# Mutating a helical minibinder against a YolD-like protein

The target is a YolD-like protein from *Priestia koreensis*: MKKWQPFASIPEQFQGIRSLVSAQSKIIKPVLEQDQEDRMNYLLKTALHNDQLVYLTYYHDGELRTEMGRIKKVMLYGTTLQFVDTFNEQHERLLTDVVDVQLI

The starting binder is a 77-residue minibinder: SQVADEARRARKKSKKELRRRIGIAGDIIRSIPAMIEDTARNGGGSPEAQRRIDLLNRLAALMQMHKNIDQEALAAQ

In silico complex, binder last:
């Protein structure tokens, strides 16, 4: 009945393409909708208040990157957050570069 | 790429720092199976429990990436 070429194979196509052009491909920084921003701000506040581990995804130099750690401070006037990773190494991230926060 | 950037940073680290990081990653990797079991037991098959299990598996993969990078940098010194 159905030829075996479903849309579900798109991620595999991207994996192959990514390995061929990884040094040349850059994405544009994602723009969050207002409700995505509100959800992210709620999760950031929750993680900070409870000193909770998070999976942080952020934009860096044309790609999305992910690390695990704890959010120790959010400096709204400075538009940054302090993130301490699982190796106890501190990073300062621009809030505008953060695209996703997932509580662990 | 994240791997390439982390490999560059790892080459600048001392042996002591690399060994510390390798130990931490190993400890986290070893702890994750129990966390997954606890999540599965407490979650009753809920979508929220499965999401947390998926995140724990992604965490294990991330820690393994860092451990591999640091071990390679340590061996190169």
């Amino acid at each position: 009945m159905k030829k075996w070429q479903p849309f579900a194979s798109i991620p595999e196509q991207f994996q192959g393409i990514r390995s061929l052009v990884s040094a040349q491909s850059k994405i544009i920084k994602p723009v969050l909708e207002q409700d995505q921003e509100d959800r992210m701000n709620y999760l950031l506040k929750t993680a900070l208040h409870n000193d909770q581990l998070v999976y942080l995804t952020y934009y860096h130099d044309g790609e999305l990157r992910t690390e695990m750690g704890r959010i120790k401070k959010v400096m709204l006037y400075g538009t940054t957050l302090q993130f301490v990773d699982t190796f106890n190494e501190q990073h300062e991230r621009l809030l505008t570069d953060v695209v996703d926060v997932q509580l662990i | 790429s994240q791997v390439a950037d982390e490999a560059r940073r790892a080459r600048k680290k001392s042996k002591k720092e690399l060994r510390r990081r390798i130990g931490i990653a190993g400890d986290i990797i070893r702890s994750i199976p129990a966390m997954i079991e606890d999540t599965a037991r407490n979650g009753g098959g809920s979508p929220e429990a499965q999401r947390r299990i998926d995140l724990l598996n992604r965490l294990a993969a991330l820690m393994q990436m860092h451990k591999n990078i640091d071990q390679e940098a340590l061996a190169a010194q």

The site is mostly β-strand. Binder helix 1 lies by target Arg65 and Glu67, helix 2 meets target Phe87 and Glu89, and helix 3 crosses target Tyr55, Met68 and Ile104. Every structure and outcome here is computed, not measured. Each trial mutates the working design, meaning the best binder so far.

## Trial 1

Q: Binder Ala25 rests on target Phe87, and Leu62 on target Glu67. What does Ala25→Tyr/Leu62→Arg do?

A: It ranks far lower, with no reliable pose. Arginine could in principle pair with glutamate, but either larger side chain may crowd the interface.

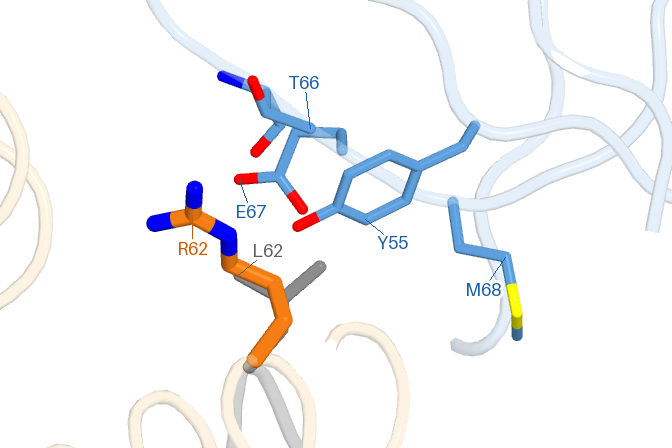
Leu62→Arg overlaid on the earlier pose near target Tyr55, Thr66, Glu67 and Met68, with the old side chain gray, the new one orange and target residues blue. In every panel, a dashed line is a polar contact in that particular model; the text follows the consensus of the predictions, so the two can differ.

## Trial 2

Q: Binder Ala34 has no stable contact, while Leu59 touches target Met68. How does Ala34→Gly/Leu59→Ala fare?

A: It is a predicted gain, and both mutations enter the working design. Ala59 still touches target Met68, which binder Met63 now reaches too. Binder residues 55 and 59 gain backbone hydrogen bonds to target Tyr55, though Leu55 leaves target Gln102. A smaller residue 59 may let helix 3 settle closer, but Gly34 could also contribute.

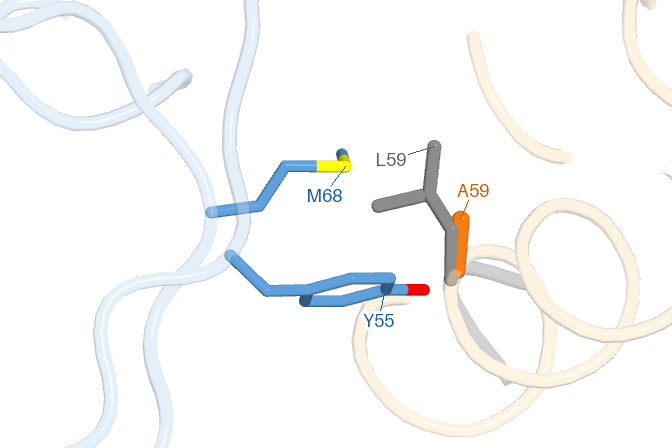
Leu59→Ala beside target Tyr55 and Met68.

## Trial 3

Q: Binder Lys13 and Arg21 form salt bridges with target Glu89, Arg21 also touches target Phe87, and Leu55 sits on target Tyr55. What follows from Lys13→Arg/Arg21→Tyr/Leu55→Thr?

A: A large predicted loss, with no dependable placement. Arg13 keeps its charge, so likelier causes are the charge removed at 21 and the reduced nonpolar surface at 55.

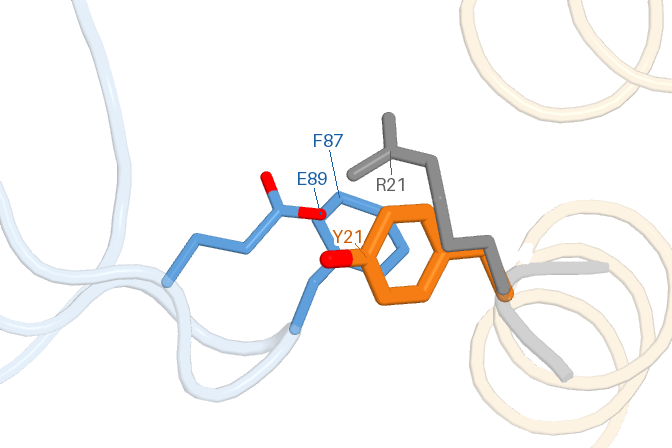
Arg21→Tyr overlaid on the earlier pose by target Phe87 and Glu89.

## Trial 4

Q: Binder Ile28 touches target Met68 and Thr86, and Met63 touches target Met68 and Phe87. His66 also meets target Phe87 and hydrogen-bonds to target Glu67. What about Ile28→Tyr/Met63→Glu/His66→Asp?

A: The variant badly underperforms in silico, and its pose is uncertain. Carboxylates probably suit neither this nonpolar patch nor the nearby glutamate.

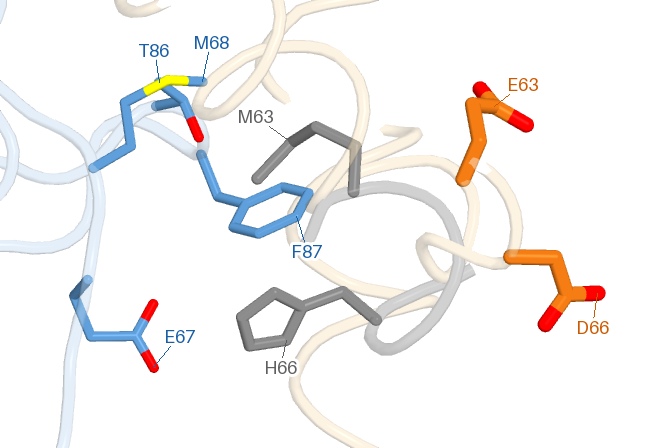
Met63→Glu/His66→Asp overlaid on the earlier pose near target Glu67, Met68, Thr86 and Phe87.

## Trial 5

Q: Binder Pro33 makes no lasting contact, and Arg52 hydrogen-bonds to the backbone of target Ile104. Where does Pro33→Ser/Arg52→Phe rank?

A: Far lower, and no convincing complex emerges. Phenylalanine's side chain cannot donate that hydrogen bond, which may be the reason, although losing proline could also reshape helix 2.

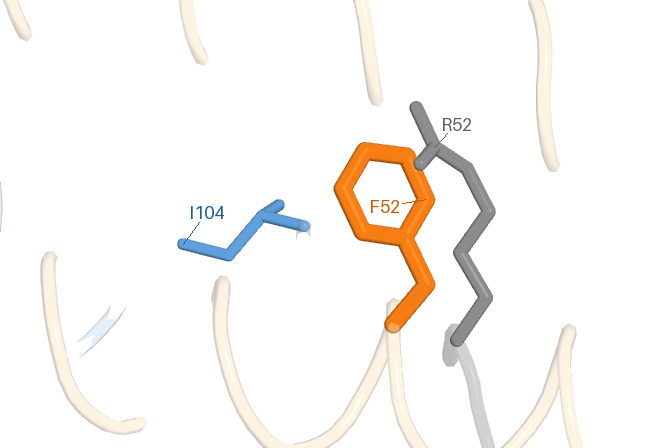
Arg52→Phe overlaid on the earlier pose beside target Ile104.

## Trial 6

Q: Binder Arg21 spans target Phe87 and Glu89, while Arg58 lies on target Tyr55 and hydrogen-bonds to target Gln102. What comes of Arg21→His/Arg58→Ala?

A: It is computed to be strongly unfavorable, leaving the pose unresolved. Histidine is shorter and mostly neutral, and alanine has little reach, so both sets of contacts may suffer.

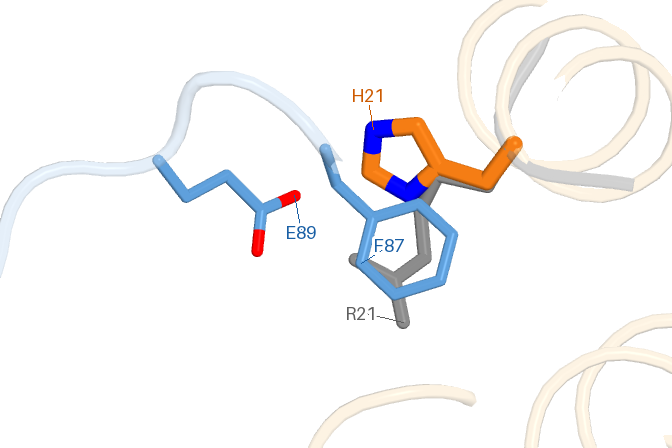
Arg21→His overlaid on the earlier pose by target Phe87 and Glu89.

## Trial 7

Q: Binder Ile24 and His66 both lean on target Phe87, and His66 bonds to target Glu67. How does Ile24→Val/His66→Lys compare?

A: It is predicted to weaken binding greatly, and no trustworthy pose results. Lysine complements glutamate's charge, but losing both a ring and a methyl group may loosen the fit around target Phe87.

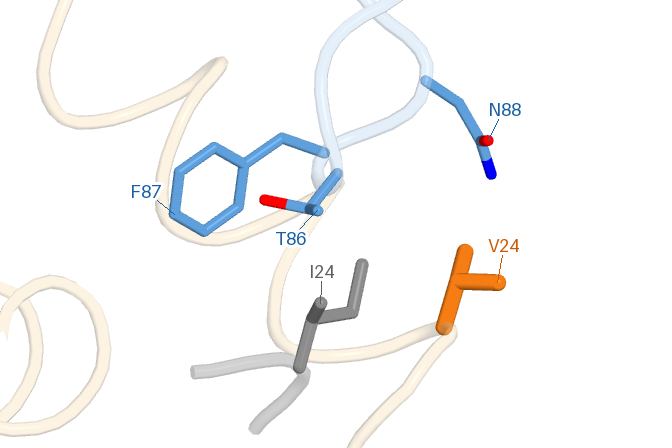
Ile24→Val overlaid on the earlier pose near target Thr86, Phe87 and Asn88.

## Trial 8

Q: Binder Ser31, Pro33 and Asp38, all in helix 2, have no steady hold on the target. What does Ser31→Glu/Pro33→Ser/Asp38→Glu change?

A: It brings a large predicted gain and becomes the working design. The new residues make no steady contacts either. Elsewhere, binder Ile32 reaches target Met68, and Leu55 reaches target Gln102 and Ile104. Binder Arg20 loses its salt bridge to target Glu89, and residues 55 and 59 lose their backbone bonds to target Tyr55.

Each replacement favors a helix more than its predecessor, so a steadier helix 2 is a plausible, indirect cause. Ser33's presence here also points toward Phe52 as the problem in trial 5.

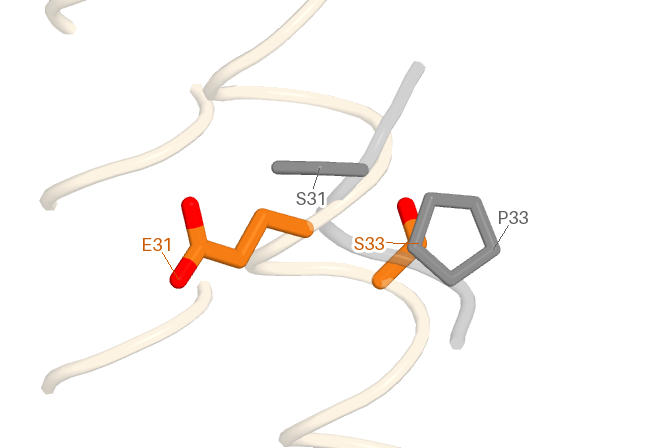
Ser31→Glu/Pro33→Ser, with no target residue near enough to draw.

## Trial 9

Q: Binder Arg21 and His66 each touch target Phe87, while pairing with target Glu89 and Glu67 respectively. What is the effect of Arg21→Val/His66→Ile?

A: The design ranks far lower and lacks a credible pose. These nonpolar residues might suit the aromatic ring, but neither can partner a glutamate.

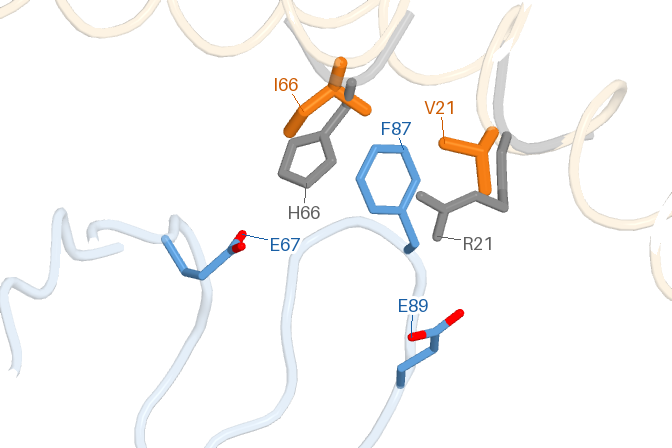
Arg21→Val/His66→Ile overlaid on the earlier pose near target Glu67, Phe87 and Glu89.

## Trial 10

Q: Binder Ser1 has a backbone hydrogen bond to target Arg65. Gln2 lies on that arginine and hydrogen-bonds to target Glu63, Thr66 and Glu67, while Ile32 touches target Met68. What happens with Ser1→Tyr/Gln2→Met/Ile32→Thr?

A: The predicted loss is large, and the placement unreliable. Methionine lacks glutamine's hydrogen-bonding amide and threonine is more polar than isoleucine, so either could be responsible, as could the bulky tyrosine.

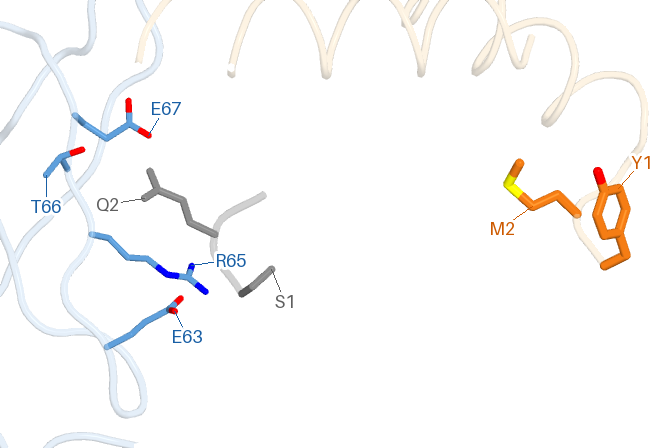
Ser1→Tyr/Gln2→Met overlaid on the earlier pose along target Glu63, Arg65, Thr66 and Glu67.

## Trial 11

Q: Binder Arg52 bonds to the backbone of target Ile104, and Ala59 sits against target Tyr55 and Met68. How does Arg52→Phe/Ala59→Trp do?

A: It underperforms by a wide margin in silico, without a settled pose. Tryptophan may be too big for this spot, but Phe52 is already suspect, so crowding remains unproven.

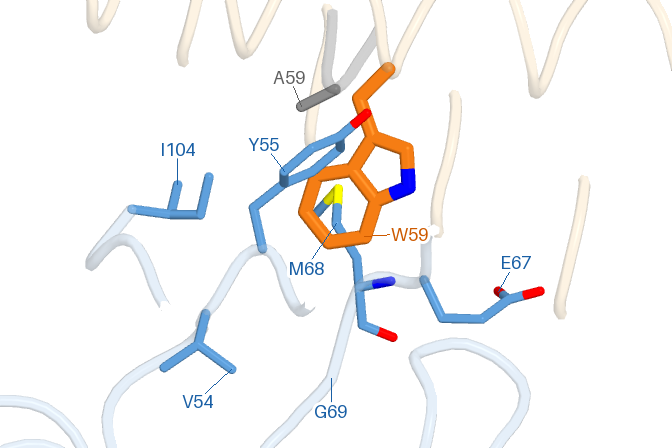
Ala59→Trp overlaid on the earlier pose among target Val54, Tyr55, Glu67, Met68, Gly69 and Ile104.

## Trial 12

Q: Binder Ala25 touches target Phe87, Leu55 covers target Tyr55, Gln102 and Ile104, and Leu62 covers target Tyr55, Thr66 and Glu67. What does Ala25→Leu/Leu55→Met/Leu62→Val yield?

A: A much lower rank. Leu25 and Met55 keep the same partners, and binder Met35 reaches target Ile104, but Val62 falls short of target Glu67. Binder Arg20 and His66 both lose contact with target Phe87, perhaps because the larger residue 25 shifts the packing there.

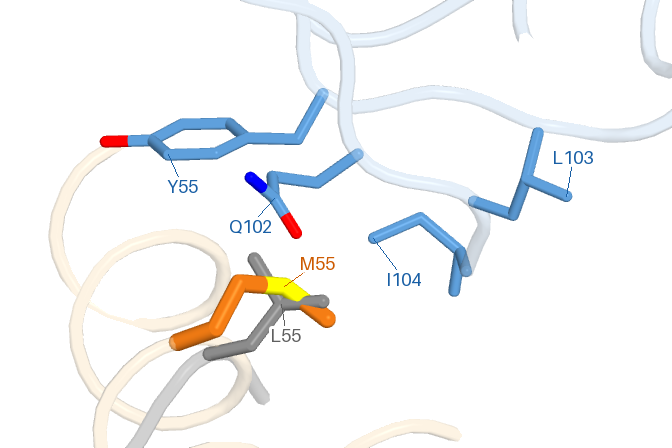
Leu55→Met beside target Tyr55, Gln102, Leu103 and Ile104.

## Trial 13

Q: Binder Arg21 and Ala25 meet target Phe87, Arg21 pairs with target Glu89, and Arg52 bonds to target Ile104. What about Arg21→Tyr/Ala25→Leu/Arg52→Lys?

A: This is computed to be highly unfavorable, with no clear pose. Tyr21 cannot form the salt bridge, Leu25 adds bulk, and Lys52 may not reproduce arginine's hydrogen-bond geometry.

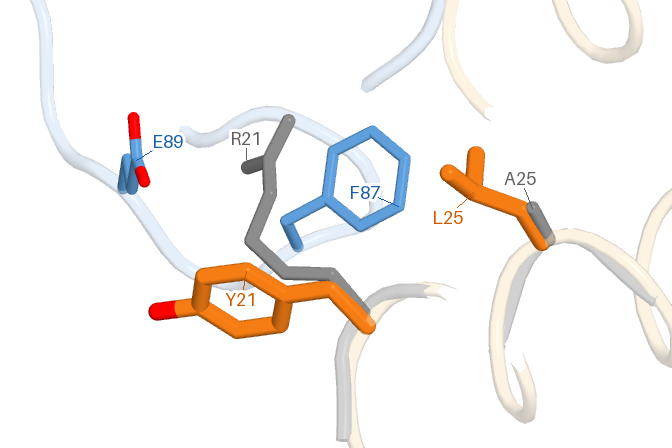
Arg21→Tyr/Ala25→Leu overlaid on the earlier pose by target Phe87 and Glu89.

## Trial 14

Q: Binder Leu56 only grazes target Ile104, whereas Leu62 lies across target Tyr55, Thr66 and Glu67. How does Leu56→Val/Leu62→Met fare?

A: It is predicted to weaken binding substantially. Val56 remains peripheral, and Met62 trades target Thr66 and Glu67 for Met68. Binder Ala59 regains its backbone bond to target Tyr55, but Ser1 and Gln2 lose theirs, and Ile32 leaves target Met68. Leucine's shape may help keep the binder seated.

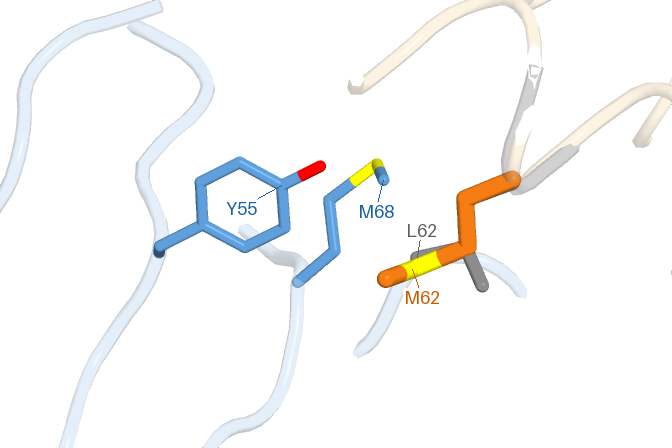
Leu62→Met beside target Tyr55 and Met68, with the old binder overlaid on the new pose.

## Trial 15

Q: Binder Arg21 contacts target Phe87 and Glu89, and Leu56 brushes target Ile104. What results from Arg21→Glu/Leu56→Ile?

A: Another large predicted loss, with the binder's position in doubt. Glu21 would probably repel target Glu89. Every replacement tried at 21 gives up the positive charge, though none is tested alone.

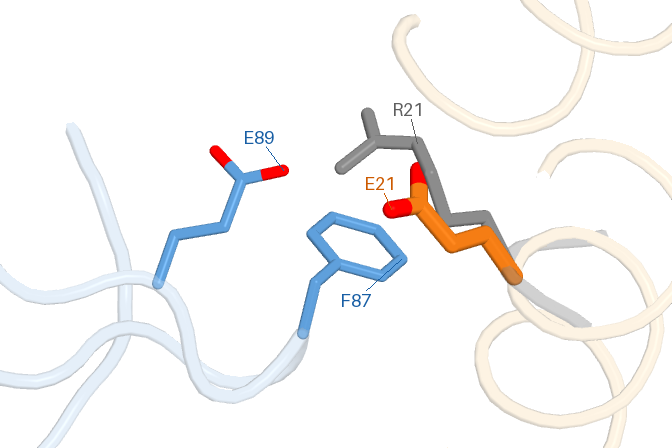
Arg21→Glu overlaid on the earlier pose by target Phe87 and Glu89.

## Trial 16

Q: Binder Ala25 rests on target Phe87, and Leu55 on target Tyr55, Gln102 and Ile104. Where does Ala25→Gln/Leu55→Phe land?

A: It ranks far lower. Both positions keep their partners, Phe55 adds target Leu103, and binder Met35 reaches target Ile104. However, binder Lys13 loses its salt bridge to target Glu89, and Ser1 and Arg9 move away from target Arg65. The extra bulk may tilt the binder, so added local contact need not help overall.

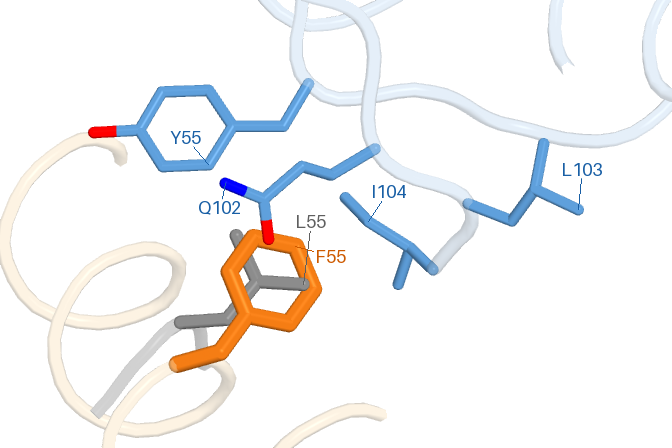
Leu55→Phe beside target Tyr55, Gln102, Leu103 and Ile104.

## The final design

The best design comes from trial 8 and carries Ser31→Glu/Pro33→Ser/Ala34→Gly/Asp38→Glu/Leu59→Ala. It far outperforms the start in silico, with a confidently predicted interface.

Its sequence is: SQVADEARRARKKSKKELRRRIGIAGDIIREISGMIEETARNGGGSPEAQRRIDLLNRAAALMQMHKNIDQEALAAQ

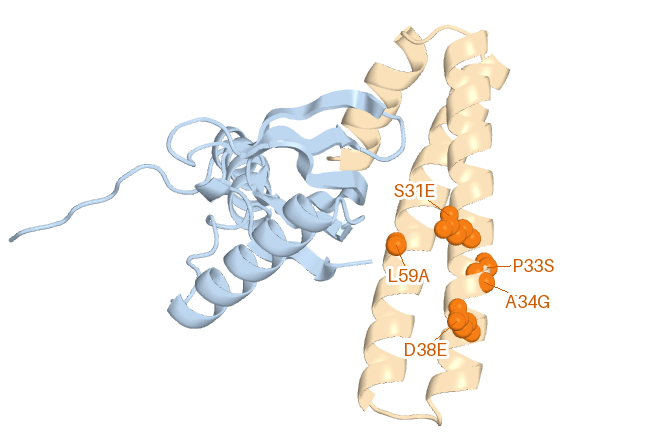
The whole final complex, with the target pale blue, the binder pale orange and side chains that differ from the start as orange spheres.

## What this target wants

Because mutations always come in groups, each preference is an inference. The predictions favor close nonpolar packing: binder Ile24 and a small Ala25 on target Phe87, Ile32 and Met63 on target Met68, and Leu55, a small Ala59 and Leu62 around target Tyr55.

They also favor specific polar partners: binder Arg21 for target Glu89, Gln2 and His66 for target Glu67, and Arg52 for the backbone of target Ile104. Away from the contacts, helix-friendly residues at binder positions 31, 33 and 38 appear to help.

The predictions argue against extra bulk at binder positions 25, 55 and 59, acids near the target's glutamates, and nonpolar replacements for the hydrogen-bonding side chains. Even conservative swaps of the interface leucines appear only in designs that rank far lower.